Researcher: The target is an acyl carrier protein from Arenibacter: MKESIIQFIKSEISNKKLEDINGDEMLFDSGIIDSLGIMRLIAFIENESQEKIPYQDLTVENFSTVNRIVAYLSHKS

The starting antibody Fv is: VH: EVQLAESGGGLVQPGGSLRLSCAASGFTFGVYEMHWVRQVTGNGLEWVSTINARGTTSYSDSVKGRFTVSRENAKNALFLQINGLRAGDTAVYYCARAEYISFRYLDLWGRGTLVTVSS VL: DIQMTQSPSSLSASLGDRVTITCRASQTIDDDLNWYQQKPGKAPKLLIYGASILHIGVPSRFSGSGSGTDFTLTISSLQPEDFATYYCQQGLLGTPLTFGQGTRLEIK

Structure prediction before any mutation:
């Protein structure tokens, strides 16, 4: 799951920074991903997991970095 | 516990200055966009300033050039330097945390700190 | 800036009543409208975000509706603890936050 999330994010940022994304790097405010890109990332995750992410879980704490997203998904049963 | 706590308010003469502080605990402060919002007694809420996780700031027109927002992420602290104070700046000042993944909203507020500008 | 206008400015109602408060934006804000409750001497508390999504821990008697420019907060059966002032606030990304002027709800 972590690897597929990273590959999806790389496809969204148009390859101007081609090196690996650090799992702890802030996805917002750094220019890696914009608000439209995060909506697409959420849709990608929901499709891969076949589960809807509740609005209550769509928080900065859970979605600010790749490692946080992976940790969140690990606790979803 | 997840909380915000403001301090640094007080009584000040016109033209004076104060430095407001907001201490955050129980959450990862450095990834959140933070806001200052004020309220004159008996009146509505007025947005004052925003600082995002990267340190980019914005200000309401009523405070531009007089107020400076800053943060020290290593200390879980948000600050507001308020200069050139006027009677109209008398208010309770709140710090607030914004969520913004789905929608932008202020889900966590401090209890506020009172700034009184004597006339 | 996007101006937010609440109606009414104040309201008196009896326990058990259905109460409606409206909020109008000066331009479209899609669904980026939040509602807050503030009791005397306390900080505001989030009730609803995204026009209609109930914040965790908020009683189900609160609901929100609307999109674009016109929004409504509804309390289906008024309780004693609902005596407060209510604020709408637009959160449209890329704009300064703006609040409605507030609606004071008094219980008869």
């Amino acid at each position: 799951m972590k690897e597929s999330i990273i590959q999806f994010i790389k496809s969204e940022i148009s390859n101007k920074k081609l090196e690996d994304i650090n799992g702890d790097e802030m996805l917002f405010d750094s220019g890696i991903i914009d608000s439209l890109g995060i909506m697409r990332l959420i849709a990608f995750i929901e499709n891969e997991s076949q589960e809807k992410i509740p609005y209550q879980d769509l928080t900065v704490e859970n979605f600010s970095t790749v490692n946080r997203i992976v940790a969140y998904l690990s606790h979803k049963s | 516990e997840v909380q915000l706590a403001e301090s640094g308010g007080g009584l000040v003469q016109p033209g004076g200055s104060l430095r407001l502080s907001c201490a955050a605990s129980g959450f990862t402060f450095g990834v959140y966009e933070m806001h200052w919002v004020r309220q004159v007694t008996g009146n509505g809420l007025e947005w004052v300033s925003t600082i995002n996780a990267r340190g980019t700031t914005s200000y309401s027109d009523s405070v531009k050039g007089r107020f400076t927002v800053s943060r020290e992420n290593a200390k879980n602290a948000l600050f507001l330097q308020i200069n050139g104070l006027r009677a109209g700046d008398t208010a309770v000042y709140y710090c607030a945390r914004a969520e913004y993944i789905s929608f932008r909203y202020l889900d966590l507020w401090g209890r506020g700190t009172l700034v009184t500008v004597s006339s | 800036d996007i101006q937010m206008t609440q109606s009414p400015s104040s309201l008196s109602a009896s326990l058990g009543d259905r109460v409606t408060i409206t909020c109008r934006a000066s331009q479209t804000i899609d669904d980026d409208l939040n509602w807050y409750q503030q009791k005397p001497g306390k900080a505001p508390k989030l009730l609803i975000y995204g026009a209609s999504i109930l914040h965790i821990g908020v009683p189900s008697r609160f609901s929100g509706s609307g999109s674009g420019t016109d929004f409504t907060l509804t309390i289906s059966s008024l309780q004693p603890e609902d005596f407060a002032t209510y604020y709408c606030q637009q959160g449209l990304l890329g704009t300064p936050l703006t609040f409605g002027q507030g609606t004071r709800l008094e219980i008869k």

Modeller: Every effect on binding described here comes from computed structures and interfaces, not from experiments.

Researcher: With H: and L: marking the antibody's heavy and light chains, each numbered sequentially, what does H:Y100F do?

Modeller: It is predicted to be harmless. In CDR-H3, H:Tyr100 rests against the target's Phe28 and Val60, and phenylalanine keeps both contacts, so the hydroxyl seems dispensable here. We stay with the starting design.

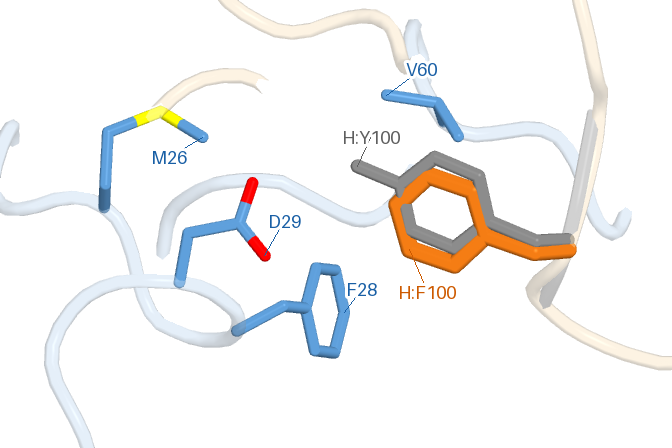
H:Y100F beside target Phe28, Asp29 and Val60, with the old side chain gray, the new one orange and the target's residues blue. In every panel, a dashed line is a polar contact in that particular model; only those that persist from model to model count as bonds in the text.

Researcher: What about H:F27R, H:N52K and H:I101Y together?

Modeller: That variant is a far poorer predicted binder, with no reliable placement on the target. H:Phe27 only grazed target Glu61, and H:Asn52 lay against target Asp29. H:Ile101, though, nestled among the target's Phe28, Leu58, Thr59, Val60 and Phe63. Tyrosine may be too bulky for that hydrophobic patch, but the two new charges could also contribute.

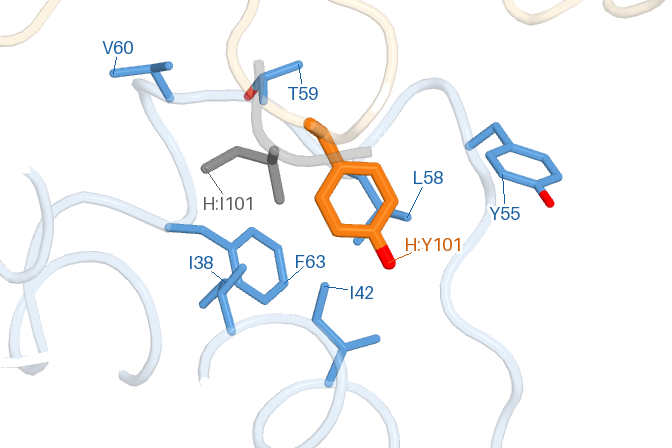
H:I101Y laid onto the earlier design's pose, near target Leu58, Thr59, Val60 and Phe63.

Researcher: And H:A53S, in CDR-H2?

Modeller: This gives a better predicted binder. H:Ala53 hydrogen-bonded to target Asp29 through its backbone alone. Serine keeps that bond and adds one from its hydroxyl, a natural partner for a carboxylate, which probably explains the gain. Elsewhere, L:Leu93 meets target Ser35, while some contacts go, including H:Thr28's bond to target Arg68. This becomes the best design so far.

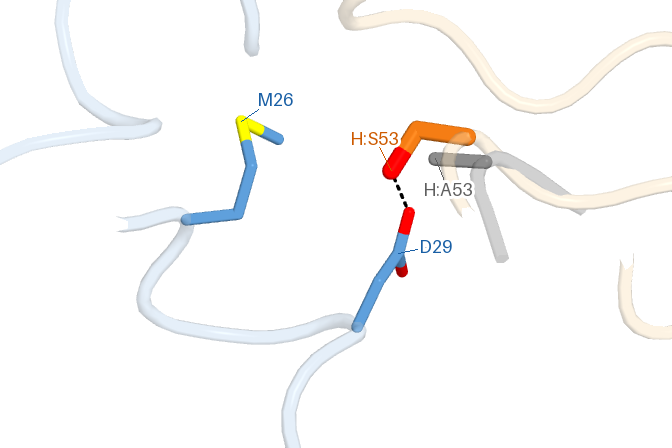
H:A53S with target Met26 and Asp29.

Researcher: How do H:R54N and H:I101Y fare on that design?

Modeller: The pair is predicted to be very harmful, leaving the complex without a trustworthy arrangement. H:Arg54 had lain along the target's Asp29 and Ser30. Tyrosine at H:101 is common to this round and the earlier large drop, which strengthens the suspicion of crowding without isolating it.

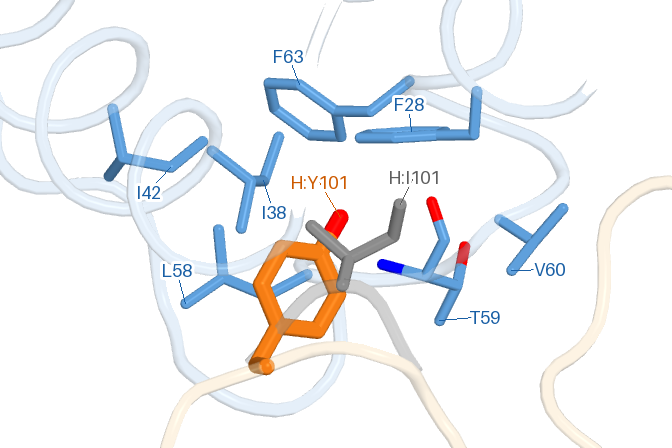
H:I101Y among target Phe28, Ile38, Ile42, Leu58, Val60 and Phe63.

Researcher: What happens with H:Y32F and H:Y100H?

Modeller: The result is a much poorer predicted binder. In CDR-H1, phenylalanine still touches target Val60 and Glu61 but lacks the hydroxyl that bonded to the Glu61 backbone. H:Thr28 also loses a bond to Glu61. H:His100 keeps target Val60 but gives up Phe28 and a hydrogen bond that H:Tyr100 makes to Asp29 in the best design so far. Either substitution could be responsible.

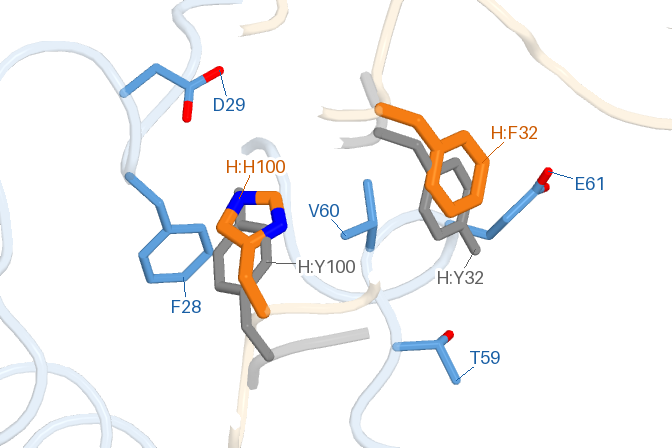
H:Y100H and H:Y32F with target Phe28, Asp29, Val60 and Glu61.

Researcher: Suppose we combine H:S53Y, H:I101N and L:I53L.

Modeller: Together they are predicted to be severely harmful, and no dependable binding position emerges. A large ring replaces the serine bonded to target Asp29, and a polar amide replaces the isoleucine in the hydrophobic patch. Both are plausible causes. The change at L:Ile53, which leans on target Tyr55, is chemically milder, but its share is unknown.

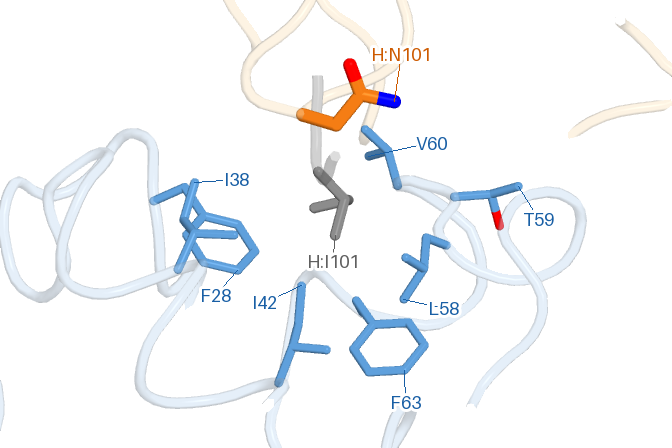
H:I101N laid onto the earlier design's pose, near target Phe28, Leu58, Val60 and Phe63.

Researcher: And H:S53T alone?

Modeller: Threonine makes a poorer predicted binder. It keeps serine's hydrogen bonds to target Asp29 and presses closer against that residue. L:Tyr49 gains a bond to the target's Tyr55 backbone, but H:Thr28 and H:Tyr32 lose theirs to target Glu61. The extra methyl may shift how the antibody sits, so serine stays.

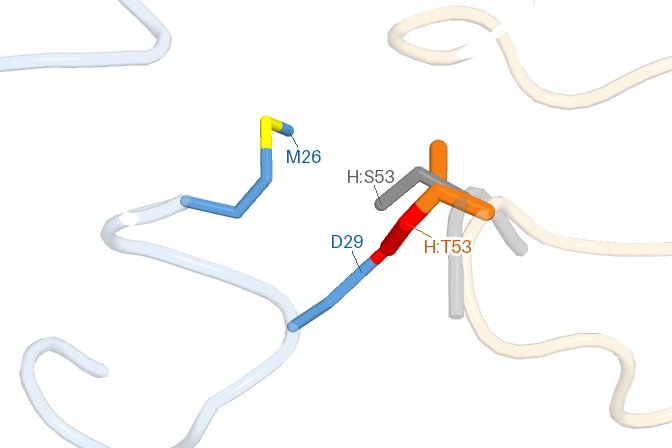
H:S53T with target Met26 and Asp29.

Researcher: What comes of H:Y100W with H:I101V?

Modeller: A far poorer predicted binder, whose position on the target is unresolved. Tryptophan needs more room beside target Phe28 and Val60, while valine offers less hydrocarbon to fill the neighboring patch. Crowding, underfilling or both could explain it.

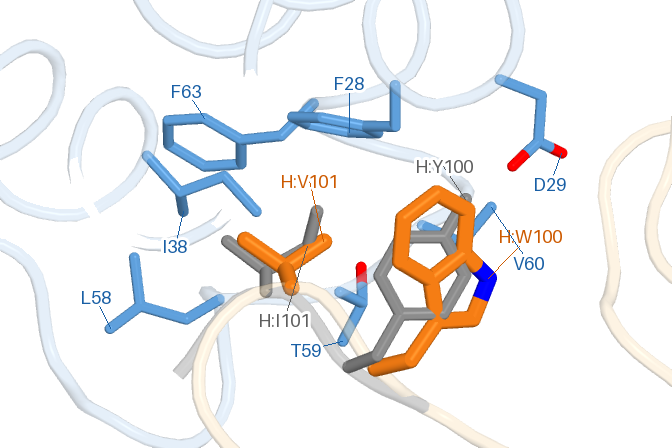
H:I101V and H:Y100W with target Phe28, Asp29, Leu58, Val60 and Phe63.

Researcher: What does L:L93I do in CDR-L3?

Modeller: The swap is predicted to be harmless. Leucine rests against target Ser35, whereas isoleucine only brushes it, suggesting that this contact contributes little. With nothing gained, leucine remains.

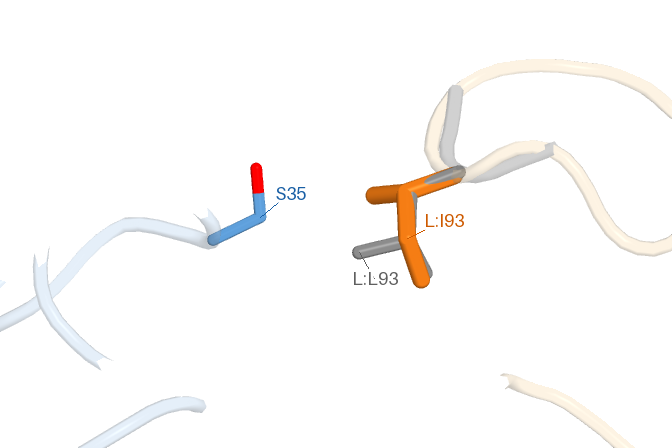
L:L93I beside target Ser35.

Researcher: And H:N52R?

Modeller: It is predicted to be strongly harmful. Where asparagine simply touched target Asp29, arginine forms a salt bridge. However, H:Thr28 loses its bond to target Glu61, H:Tyr32 loses its packing there, and H:Arg54 leaves target Ser30. Accommodating the long side chain may cost more than the charge pair returns.

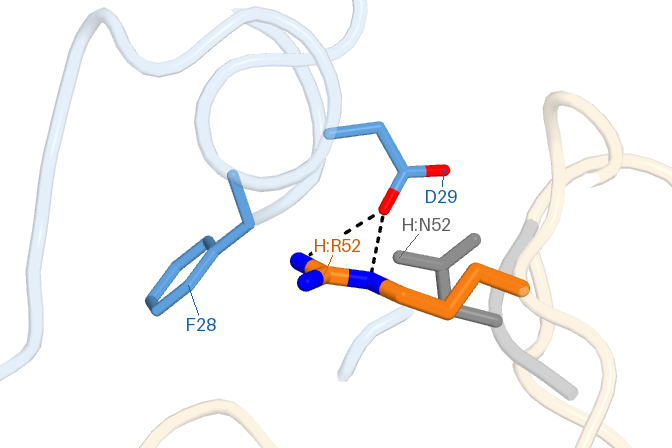
H:N52R with target Phe28 and Asp29.

Researcher: How about H:T28S with H:E99Q?

Modeller: The pair is predicted to be helpful. H:Ser28 keeps a side-chain bond to target Glu61, though threonine's backbone bond goes. H:Gln99, like the glutamate, lies against target Thr59 and bonds to the Val60 backbone. H:Tyr32 gains a bond to the Glu61 side chain, and L:Leu93 takes over contact with target Phe28 from H:Ile101. Removing a negative charge near an acidic surface may help, but neither substitution is isolated. Both enter the best design so far.

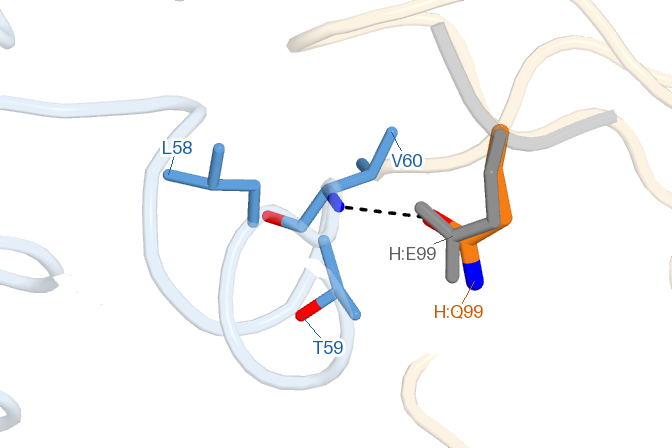
H:E99Q with target Leu58, Thr59 and Val60.

Researcher: What follows from H:Y32M, H:R54Y and H:Q99N?

Modeller: This is a much poorer predicted binder, without a credible docked arrangement. Methionine cannot reproduce H:Tyr32's hydrogen bonds to target Glu61, and the shorter asparagine may not reach the target's Val60 backbone. Tyrosine also brings a rigid ring beside target Asp29 and Ser30. Their effects cannot be separated.

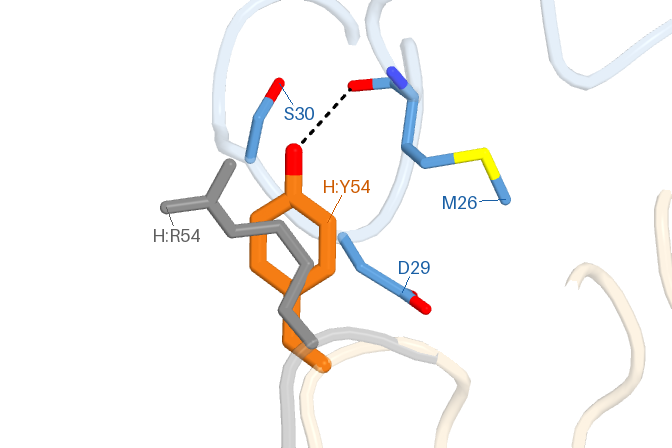
H:R54Y with target Met26, Asp29 and Ser30.

Researcher: And H:S28R, H:S53G and L:I56T?

Modeller: The combination is predicted to be harmful. H:Arg28 trades the bond to target Glu61 for one to Ser64 and sits near target Arg68, where like charges should repel. H:Gly53 has no lasting contact, giving up serine's hold on target Asp29. L:56 only skims target Gln56 with either side chain, so the heavy-chain changes are likelier causes.

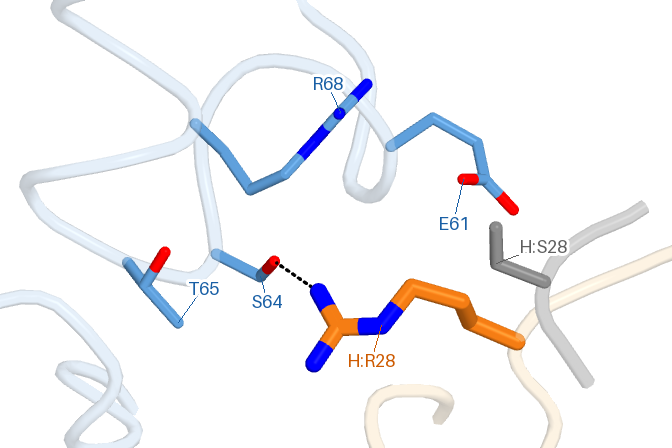
H:S28R with target Glu61, Ser64, Thr65 and Arg68.

Researcher: What about H:R54I with H:S102G?

Modeller: They are predicted to be harmless together. H:Ile54 lies against target Met26 and Asp29, where arginine touched Asp29 and Ser30. H:Gly102 drops serine's contacts with target Tyr55 and Leu58 and just grazes Met39. Either both changes matter little or they offset each other. Neither is carried forward from this round.

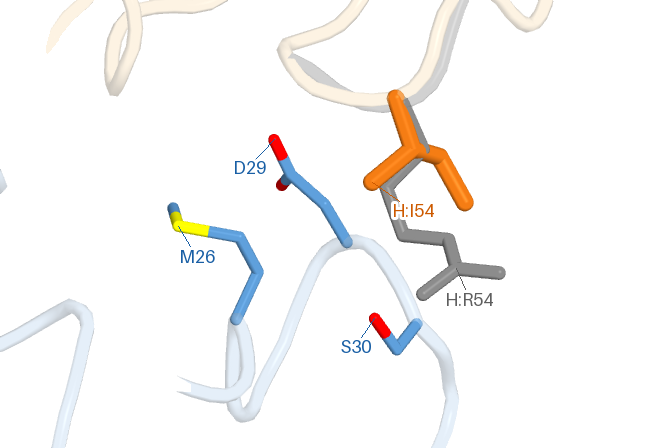
H:R54I with target Met26, Asp29 and Ser30.

Researcher: And H:Y32I on its own?

Modeller: Isoleucine yields a poorer predicted binder. It still meets target Val60 but cannot make tyrosine's hydrogen bonds to the Glu61 backbone and side chain. Losing those bonds, the ring's shape or both probably accounts for the decline.

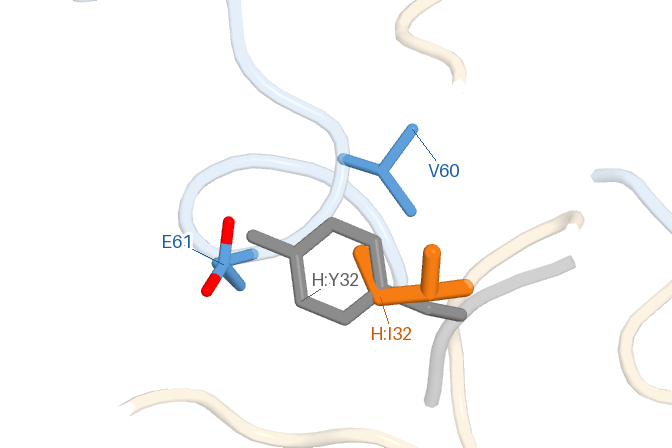
H:Y32I with target Val60 and Glu61.

Researcher: How does H:Y100H do alongside L:I53A?

Modeller: That pairing is predicted to be very harmful. Histidine keeps the bond to target Asp29 and the contact with Val60 but leaves Phe28, while L:Ala53 still reaches target Tyr55. Nearby, H:Ile101 exchanges target Phe63 for Phe28, H:Ser102 loses target Tyr55 and Leu58, and H:Glu33 approaches the like-charged Asp29. Histidine may unsettle CDR-H3, although it is never tested alone.

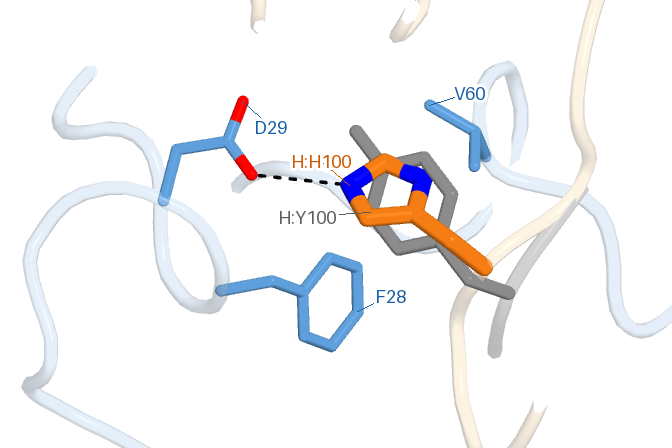
H:Y100H with target Phe28, Asp29 and Val60.

Researcher: What about H:V31I, H:R54I and H:Y100T?

Modeller: This variant is a better predicted binder, and all three are kept. H:Ile31 extends valine's contacts with target Met26 and Val60 to Glu61 and Arg68. H:Ile54 retains target Asp29 but not Ser30. H:Thr100 merely brushes target Val60, giving up tyrosine's hold on Phe28 and Asp29. L:Tyr49 bonds to the target's Tyr55 backbone, yet H:Tyr32 loses its bonds to Glu61 and H:Glu33 sits near Asp29. Broader packing at H:31 might outweigh those costs, but the contacts do not settle it.

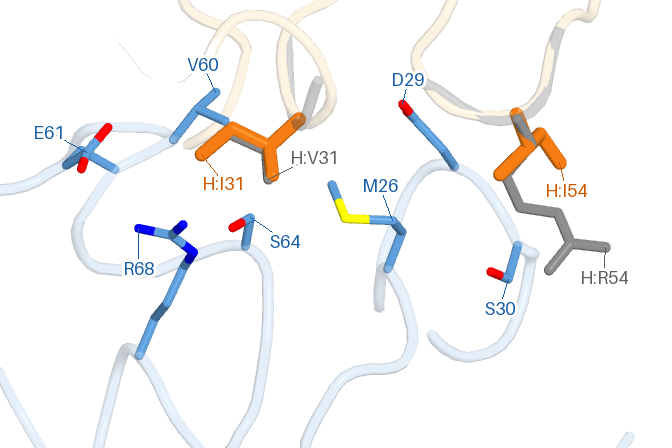
H:V31I and H:R54I with target Met26, Asp29, Ser30, Val60, Glu61 and Arg68.

Researcher: Which design comes out best overall?

Modeller: That one, carrying H:T28S, H:V31I, H:A53S, H:R54I, H:E99Q and H:Y100T. It is a far better predicted binder than the start, with a confidently modelled interface. Its sequence is: VH: EVQLAESGGGLVQPGGSLRLSCAASGFSFGIYEMHWVRQVTGNGLEWVSTINSIGTTSYSDSVKGRFTVSRENAKNALFLQINGLRAGDTAVYYCARAQTISFRYLDLWGRGTLVTVSS VL: DIQMTQSPSSLSASLGDRVTITCRASQTIDDDLNWYQQKPGKAPKLLIYGASILHIGVPSRFSGSGSGTDFTLTISSLQPEDFATYYCQQGLLGTPLTFGQGTRLEIK

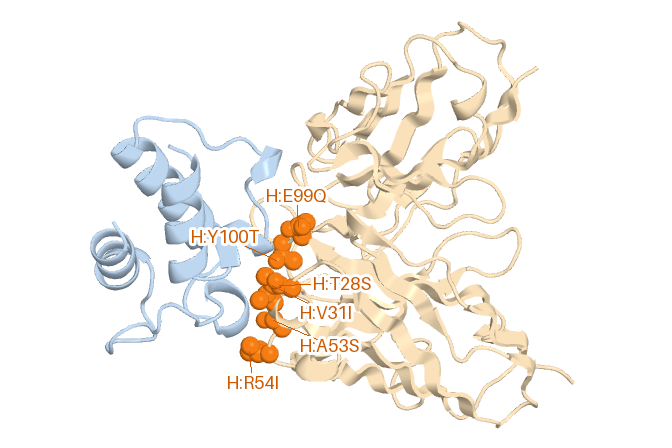
The whole final complex, with the target pale blue, the binder pale orange and side chains that differ from the start as orange spheres.

Researcher: So what does this target want from a binder?

Modeller: The predictions favor aliphatic packing around the target's Val60, supported by neutral hydrogen-bonding groups. H:Ile101 covers target Leu58, Thr59, Val60 and Phe63, and every variant replacing it fares far worse, though always with other substitutions present. H:Ile31 and H:Tyr32 also meet Val60, while H:Gln99 bonds to its backbone. Target Asp29 suits a small hydroxyl at H:53, with serine preferred over alanine or threonine, and asparagine rather than arginine at H:52. The light chain adds L:Tyr49 and L:Ile53 at target Tyr55, and L:Leu93 at Phe28.

H:54 need not be charged, and H:100 need not be aromatic, although histidine and tryptophan at H:100 appear only in poorer predicted binders. The predictions argue against resizing H:Ile101 or making it polar, replacing H:Tyr32, placing a positive charge beside target Arg68, and adding a salt bridge at the expense of surrounding contacts.